The target was large ribosomal subunit protein mL49 from Agaricomycetes, possibly a single domain of it.

Target sequence: MRPRGLLKNARALTTSSVAASSSAPLQLAYDVPRNSNGSLPVYTDIRNGGTRHLTLIRNVEGNATRLADDIQQTLFPADSSEAARLKIRVHQNRHLILSGGRWKHSVVEWLSTKGF

Starting nanobody, numbered sequentially along the chain: QVQLVESGGGSVQAGGSLRLSCAASGQTSGIHQYGWFRQAPGKEREGVAALKARDGRTYYADSVKGRFTVSLDNAKNTVYLQMNSLKPEDTALYYCAASEIYGPITIDESDYDYWGQGTQVTVSA

Predicted starting complex, target first:
């Protein structure tokens, strides 16, 4: 009786795109749909006159808190200085706000390795 | 929204003990850390102890390590601060705080989203 996980975007091309392995990452509790330009929805937001950098992941579908937990645990090695600085806030169960460093490149790479 | 209400403050002689409670209500499922902070008269507020809600890991400021213990009762959504071997320097207004941030355990108050009104602890010589 498990609730159905979010099957990522397979509905748009149900017969052929479902057969493609890239359309179905591991059964994750979340999905990170690409934006209208076809890019991962990962943005840099610079505040406080250039001294505060935020990395944003927008429009997460499904369990955004699980995405935040997975990123916090696996984006960097646990004993790294990056892991010690990484902070993630979940907003409205749809957006992640990452602080403590400049994380855009790492986040894009991480999402790509998960099949997004 | 999360509301935090502290209780258990009071006056005690040096060497005594007090147990503070912090009842959390509202949307508490999004809380990943709880912290205790204190502010003595004329001083800046400082972090005292913190606890990760999911795994129970704790952190203590050096000034209280070995004397204070933070704990969480998930069934009651209540955070406790057991304060033993109290000293006059522990006199302060004590605040409970809660954070929605996924990250390392922290006593940086800027990482805390919700705050109680505080409960006074007075330790006489």
């Amino acid at each position: 009786m498990r609730p159905r996980g979010l099957l990522k975007n397979a509905r748009a091309l149900t017969t052929s795109s479902v057969a493609a392995s890239s359309s179905a990452p591991l059964q994750l509790a979340y999905d990170v749909p690409r934006n209208s330009n076809g890019s991962l929805p990962v943005y840099t937001d610079i505040r406080n006159g250039g001294t505060r950098h935020l990395t944003l992941i927008r429009n997460v579908e499904g369990n955004a808190t699980r995405l935040a937990d997975d990123i916090q645990q696996t984006l960097f090695p646990a004993d790294s200085s990056e892991a010690a600085r990484l902070k993630i806030r979940v907003h409205q169960n749809r957006h992640l706000i990452l602080s403590g460093g400049r994380w855009k490149h790492s986040v894009v790479e991480w999402l790509s390795t998960k099949g997004f | 929204q999360v509301q935090l209400v502290e209780s258990g403050g009071g006056s005690v002689q040096a060497g005594g003990s007090l147990r503070l409670s912090c009842a959390a209500s509202g949307q508490t499922s999004g809380i990943h850390q709880y912290g205790w902070f204190r502010q003595a008269p004329g001083k800046e507020r400082e972090g005292v102890a913190a606890l990760k809600a999911r795994d129970g890991r704790t952190y203590y400021a050096d000034s209280v390590k070995g004397r204070f213990t933070v704990s969480l009762d998930n069934a009651k959504n209540t955070v406790y601060l057991q304060m033993n071997s109290l000293k006059p320097e522990d006199t302060a207004l004590y605040y409970c705080a809660a954070s929605e941030i996924y990250g390392p355990i922290t006593i940086d108050e800027s990482d805390y989203d919700y705050w109680g009104q505080g409960t006074q602890v007075t330790v006489s010589a």

Every structure and every change in binding described here was a computational prediction, and none was checked by measurement.

The first candidate carried Y102->W + D111->E, both in CDR3, and predicted affinity fell sharply from that of the starting design, the initial baseline. Binder Y102 had lain against target T65, A68, D69, Q72, I88 and V90, between a helix and a strand. It had also hydrogen-bonded to the backbone of T65 and paired backbone to backbone with I88, while binder D111 had formed a salt bridge with target K87. The candidate could not be placed reliably on the target. Tryptophan may have been too bulky, or the longer glutamate may have misplaced its charge.

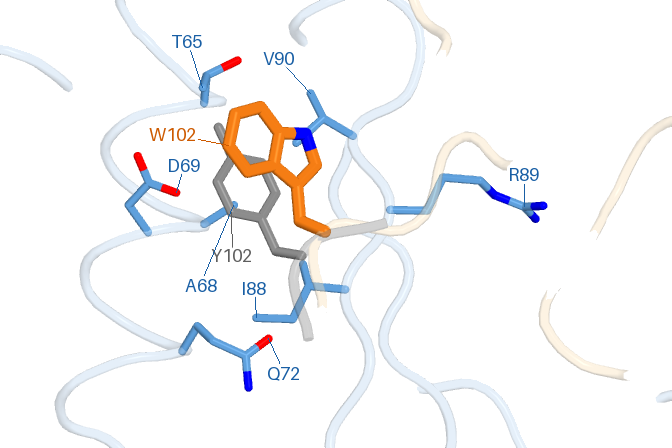
Y102->W near target T65, A68, D69, Q72 and I88, with the old side chain in gray, the new one in orange and target residues in blue. Throughout, dashed lines are the polar contacts of just the one model drawn; a bond that most other predictions lack is treated as absent in the text.

D113->Q, a single replacement in CDR3, was predicted to destabilize the complex severely. The aspartate had made a salt bridge with R89 on the target strand, and without it no dependable binding mode emerged. Glutamine can form hydrogen bonds but is neutral and longer, so a short, negatively charged side chain seemed important here.

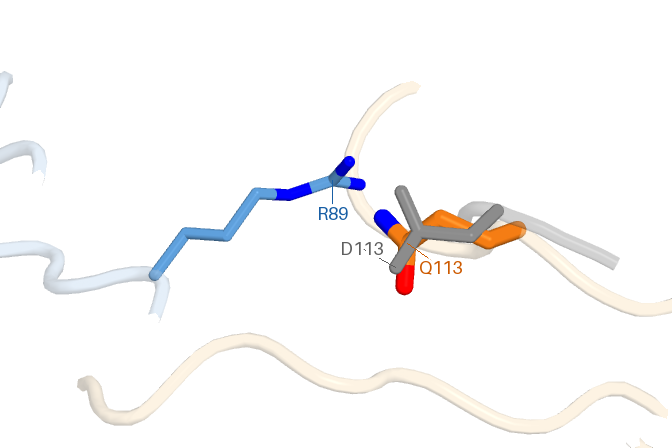
D113->Q beside target R89.

With I101->G + D111->S, computed binding went far down. Binder I101 in CDR3 had rested against target K87 and R89, whose long aliphatic stems can make a seat for a hydrophobic side chain. Glycine removed that side chain, and serine removed the charge facing K87. The docking became uncertain, and either loss could have been responsible.

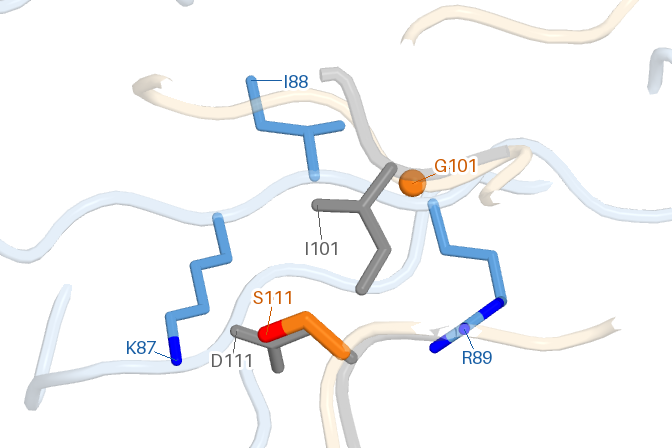
I101->G + D111->S near target K87, I88 and R89, with the candidate overlaid on the baseline pose.

The candidate D111->S + D113->T was predicted to bind much worse. The binder's aspartates had paired with target K87 and R89, respectively, and the model found no convincing arrangement once they were gone. Small hydroxyl side chains probably could not supply the charge complementarity that this basic strand offered to reward.

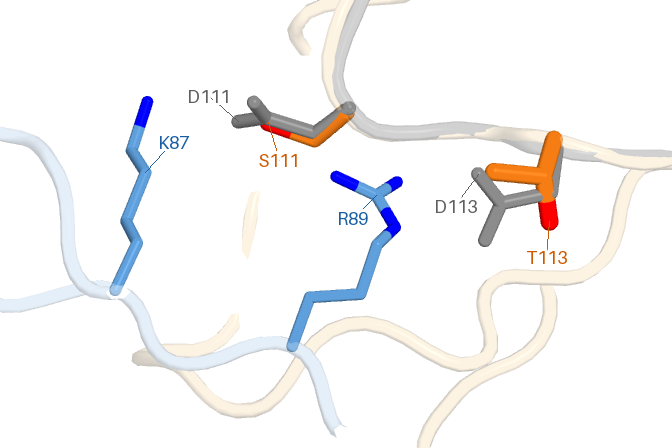
D111->S + D113->T facing target K87 and R89, superimposed on the baseline pose.

H32->Y + R54->K + P104->G altered all three CDRs, and predicted affinity dropped steeply. Binder H32 in CDR1 had made no lasting contact. R54 in CDR2 had formed a salt bridge with target D69, although it also lay near the like charge of target R66, and P104 in CDR3 had leaned on target A84. The new complex was poorly defined. Lysine offers fewer hydrogen-bonding options than arginine and glycine loosens a loop, but the effects of the three replacements could not be separated.

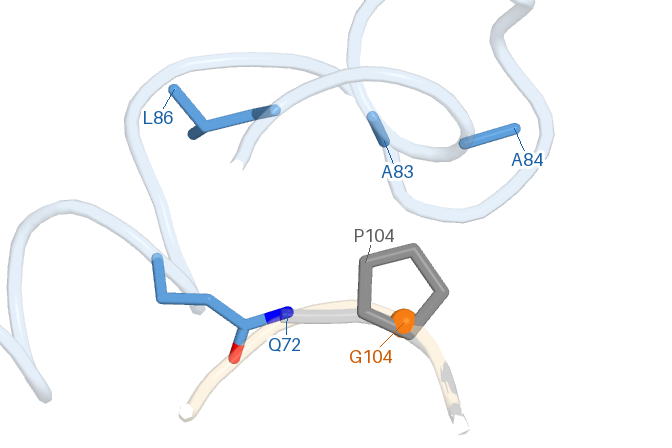
P104->G near target Q72, A83, A84 and L86, laid over the baseline pose.

D111->H alone sent computed binding far below the baseline. The binder's salt bridge to target K87 had depended on this aspartate, and the candidate had no trustworthy placement. Histidine is larger and usually neutral, making it a poor partner for lysine. This replacement showed that position 111 was sensitive in its own right.

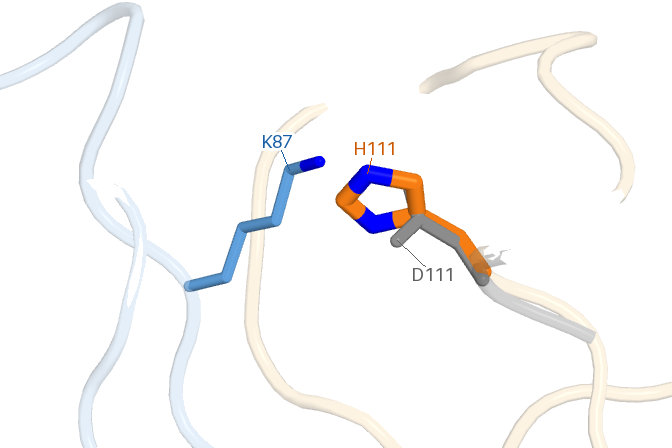
D111->H next to target K87, overlaid on the baseline pose.

Next came R54->N + E100->Y, which was predicted to destabilize the complex greatly. Binder R54 had reached target D69, whereas E100 in CDR3 had only grazed target I88 and R89. No clear binding geometry remained. Asparagine would have relieved the repulsion from target R66 but given up the salt bridge, and the large ring at 100 may have added to the cost.

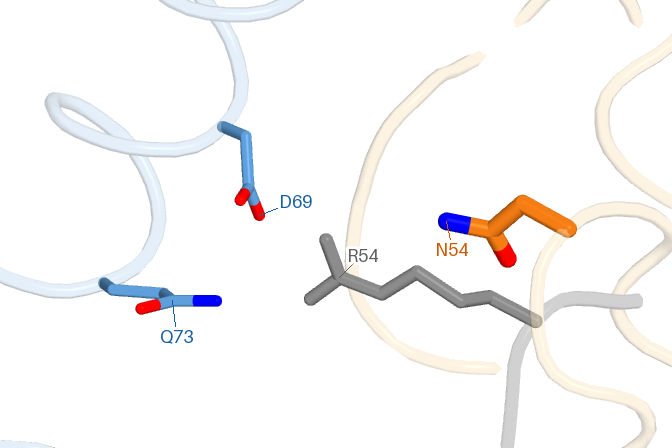
R54->N near target D69 and Q73.

For P104->I, predicted affinity fell a long way. The binder's compact proline had sat against target A84, and the isoleucine candidate did not settle into a reliable position. A branched side chain may have needed more room than the site allowed, or suited the loop's shape poorly.

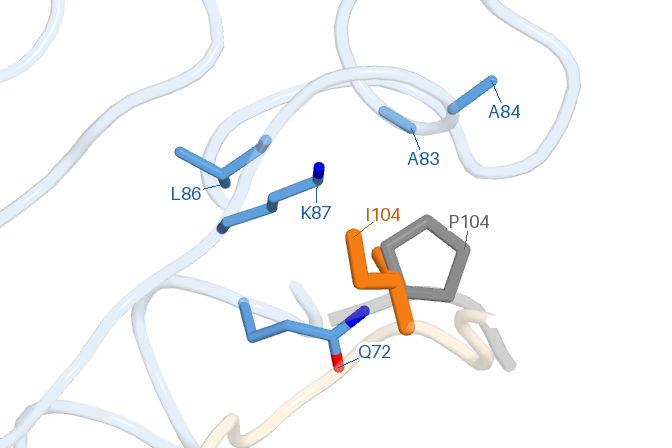
P104->I among target Q72, A83, A84, L86 and K87, superimposed on the baseline pose.

R54->G + D113->H was predicted to bind worse, though by a smaller margin than the preceding candidates. It removed the binder side chains that had formed salt bridges with target D69 and R89, and its orientation on the target was doubtful. The lost charge pairs were a plausible cause, but the contacts did not explain why the decline was milder than for D113->Q alone.

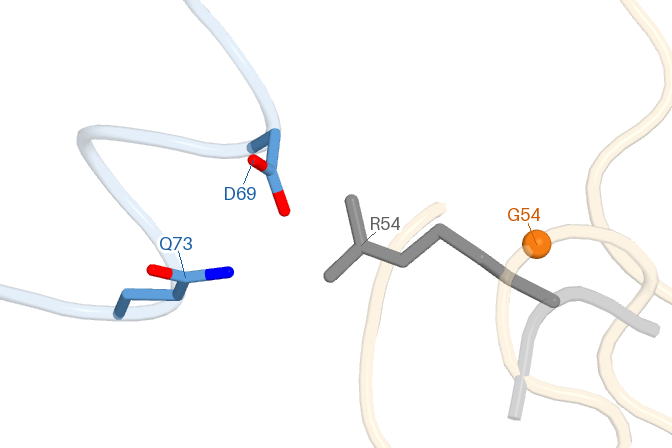
R54->G near target D69 and Q73.

Computed binding went down heavily with P104->D. Aspartate put a charge where the binder's proline had touched the nonpolar target A84, and no credible complex was obtained. Shielding a carboxylate from water without a partner is costly, which may have been the difficulty.

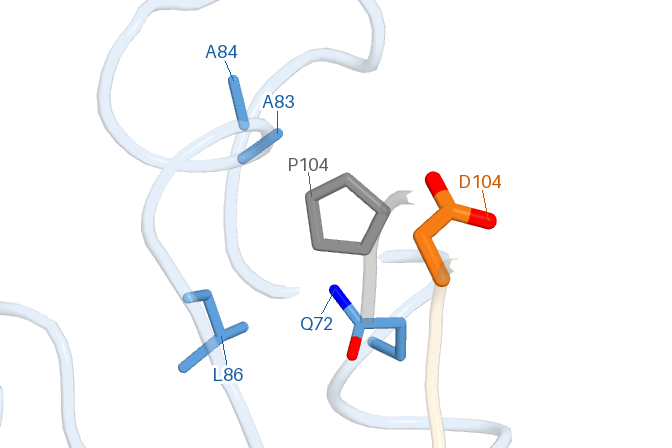
P104->D near target Q72, A83, A84 and L86.

H32->Y, now on its own, raised predicted affinity greatly. Where the histidine had made no steady contact, binder Y32 formed a hydrogen bond with Q72 on the target helix, although binder Y102 lost its bond to the backbone of target T65. Tyrosine's longer reach probably allowed CDR1 to join the interface. The result also suggested that the earlier triple replacement had suffered from R54->K, P104->G or the combination. This candidate became the baseline.

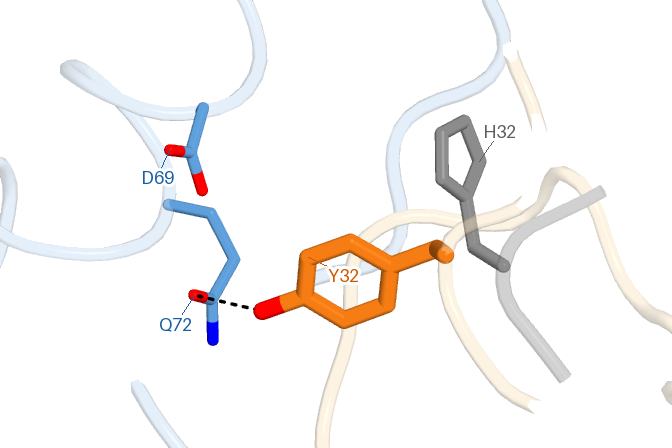
H32->Y beside target D69 and Q72.

On that baseline, E100->L + Y102->V was predicted to stabilize the complex. Binder L100 only brushed target I88, as the glutamate had. V102 kept the tyrosine's contacts with target A68, Q72 and I88, including the backbone hydrogen bond to I88, but no longer touched D69. Meanwhile, binder Y32 switched its hydrogen bond from target Q72 to D69. A smaller hydrophobic residue evidently could occupy position 102, and leucine may have suited the edge of the interface better than a charge, but neither replacement could be credited alone. Both were carried forward.

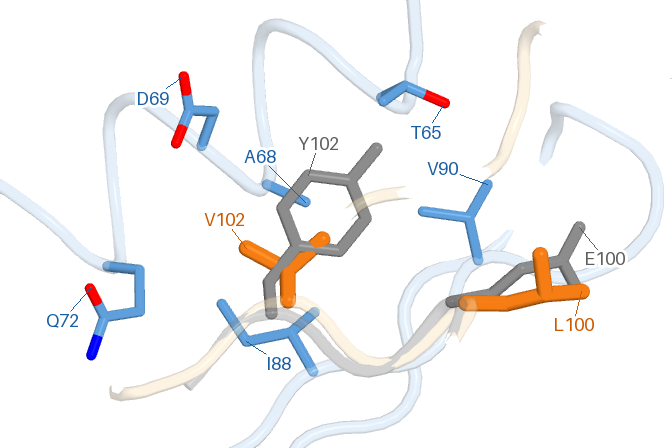
E100->L + Y102->V near target A68, D69, Q72 and I88.

With R54->K + V102->Q, the binder was predicted to bind far worse than the new baseline. Binder R54 had lain against target R66, despite their like charges, and formed a salt bridge with D69. V102 had nestled against target A68, Q72 and I88. The candidate's placement was unreliable. A polar amide may have fitted that partly nonpolar site badly, and lysine may not have reproduced arginine's geometry despite keeping its charge.

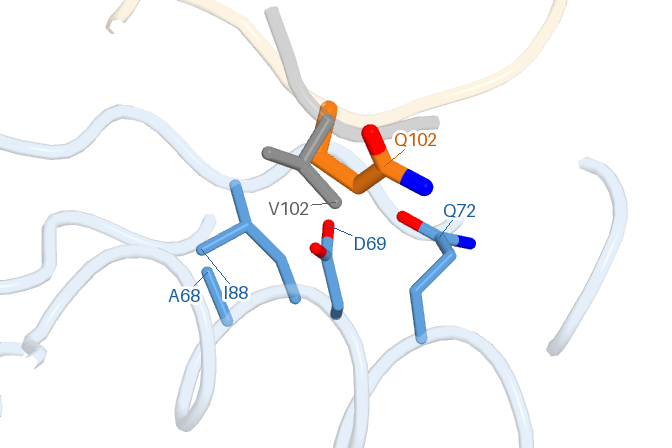
V102->Q near target A68, D69, Q72 and I88.

P104->A made computed binding go up. In place of the proline's firmer contact with target A84, binder A104 lightly touched target Q72, A83, A84 and L86. These faint contacts did not by themselves explain the gain. Taken with the isoleucine and aspartate results on the starting design, it suggested a preference for a small, nonpolar side chain, with no need for the proline ring. The alanine joined the baseline.

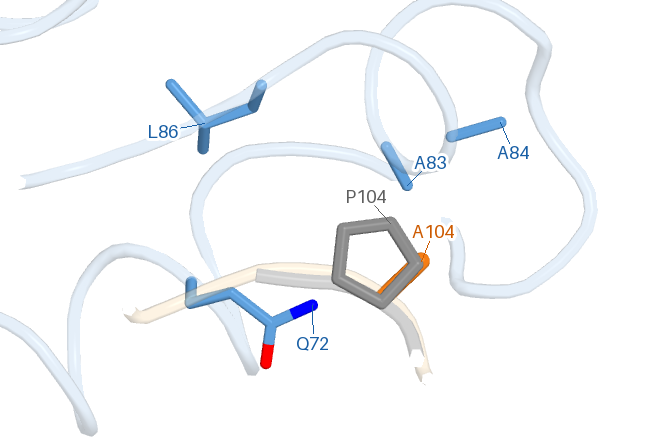
P104->A among target Q72, A83, A84 and L86.

Predicted affinity rose with G30->L + K52->R + V102->Y. In CDR1, binder L30 made glancing contact with target T65, where glycine had made no steady contact. In CDR2, R52 just reached target Q72, much as the lysine had. The restored Y102 lay against target A68, D69 and Q72 and kept the backbone bond to I88, though without valine's close packing against that residue.

Elsewhere, binder Y32 lost its bond to target D69. Binder R54 was no longer close to the like charge of target R66, and it gained a hydrogen bond to Q72 and contact with Q73. This better setting for R54 may have contributed, but no single replacement was isolated. All three were kept in the baseline.

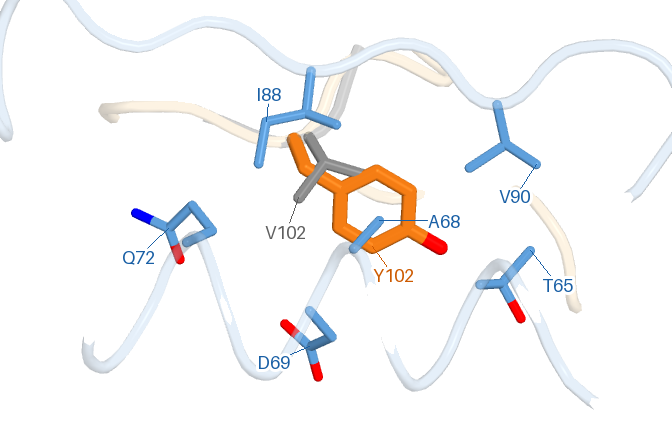
V102->Y near target A68, D69, Q72 and I88.

Y102->S was predicted to destabilize the complex strongly. The binder's tyrosine had covered target A68, D69 and Q72, and with serine no well-defined complex was found. Serine retained a hydroxyl and the backbone groups that had paired with target I88, so the likely loss was the nonpolar bulk that both tyrosine and valine had supplied.

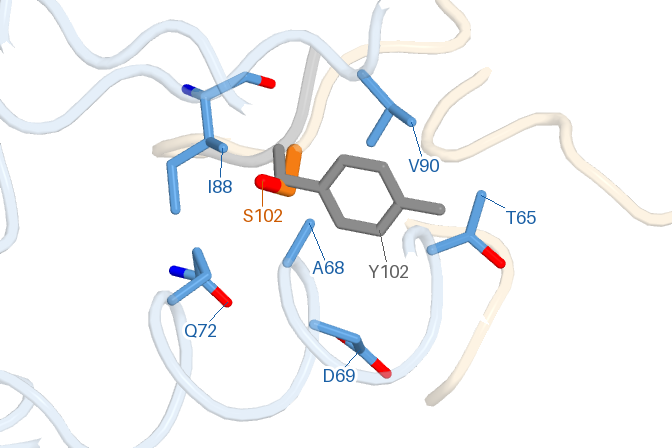
Y102->S near target A68, D69, Q72 and I88, overlaid on the baseline pose.

For I101->L + G103->N + D113->S, all in CDR3, computed binding went down sharply. Binder I101 had rested on target K87 and R89, G103 had skimmed Q72 and L86, and D113 had paired with R89. The model could not dock this candidate with any certainty. Losing the charge at 113 might have been enough, given D113->Q, although leucine's different branching or crowding by asparagine could also have mattered.

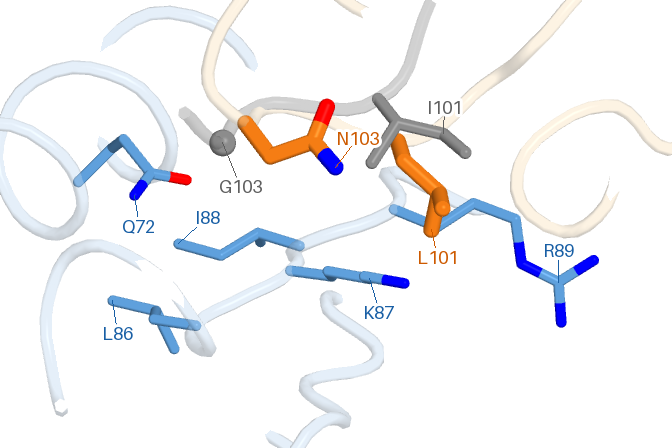
I101->L + G103->N near target Q72, L86, K87, I88 and R89.

The best design overall carried G30->L + H32->Y + K52->R + E100->L + P104->A, with position 102 back at its original tyrosine. It was predicted to bind far better than the starting nanobody, and its interface was modelled with confidence.

Final sequence: QVQLVESGGGSVQAGGSLRLSCAASGQTSLIYQYGWFRQAPGKEREGVAALRARDGRTYYADSVKGRFTVSLDNAKNTVYLQMNSLKPEDTALYYCAASLIYGAITIDESDYDYWGQGTQVTVSA

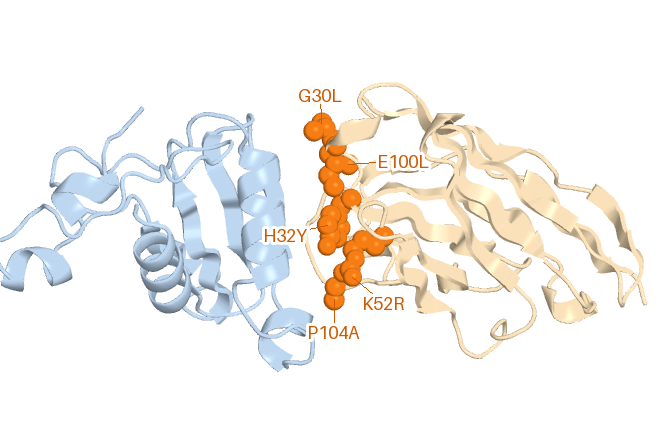
The whole final complex, with the target in pale blue, the binder in pale orange and side chains that differ from the start as orange spheres.

The predictions favored a binder that engaged both the target's helix and its basic strand. On the strand, they favored aspartates at binder positions 111 and 113, paired with target K87 and R89. Hydrophobic I101 lay against those same residues, though it was never varied alone. Binder position 102 joined the two surfaces, bonding through its backbone to target I88, and did best with tyrosine or valine against target A68 and Q72.

On the helix, the predictions favored tyrosine at binder position 32, the largest gain from a single replacement, which hydrogen-bonded to target Q72 in the final model. Binder R54 formed a salt bridge with target D69, hydrogen-bonded to Q72 and touched Q73. Every candidate lacking this arginine had lower predicted affinity, though each carried other replacements too. Near target A84, binder position 104 did best with alanine, while L30, R52 and L100 made only light contacts and had no isolated benefit. The changes most clearly disfavored were removing either acidic charge at 111 or 113, shrinking 102 to a small polar residue, and placing a branched or acidic side chain at 104.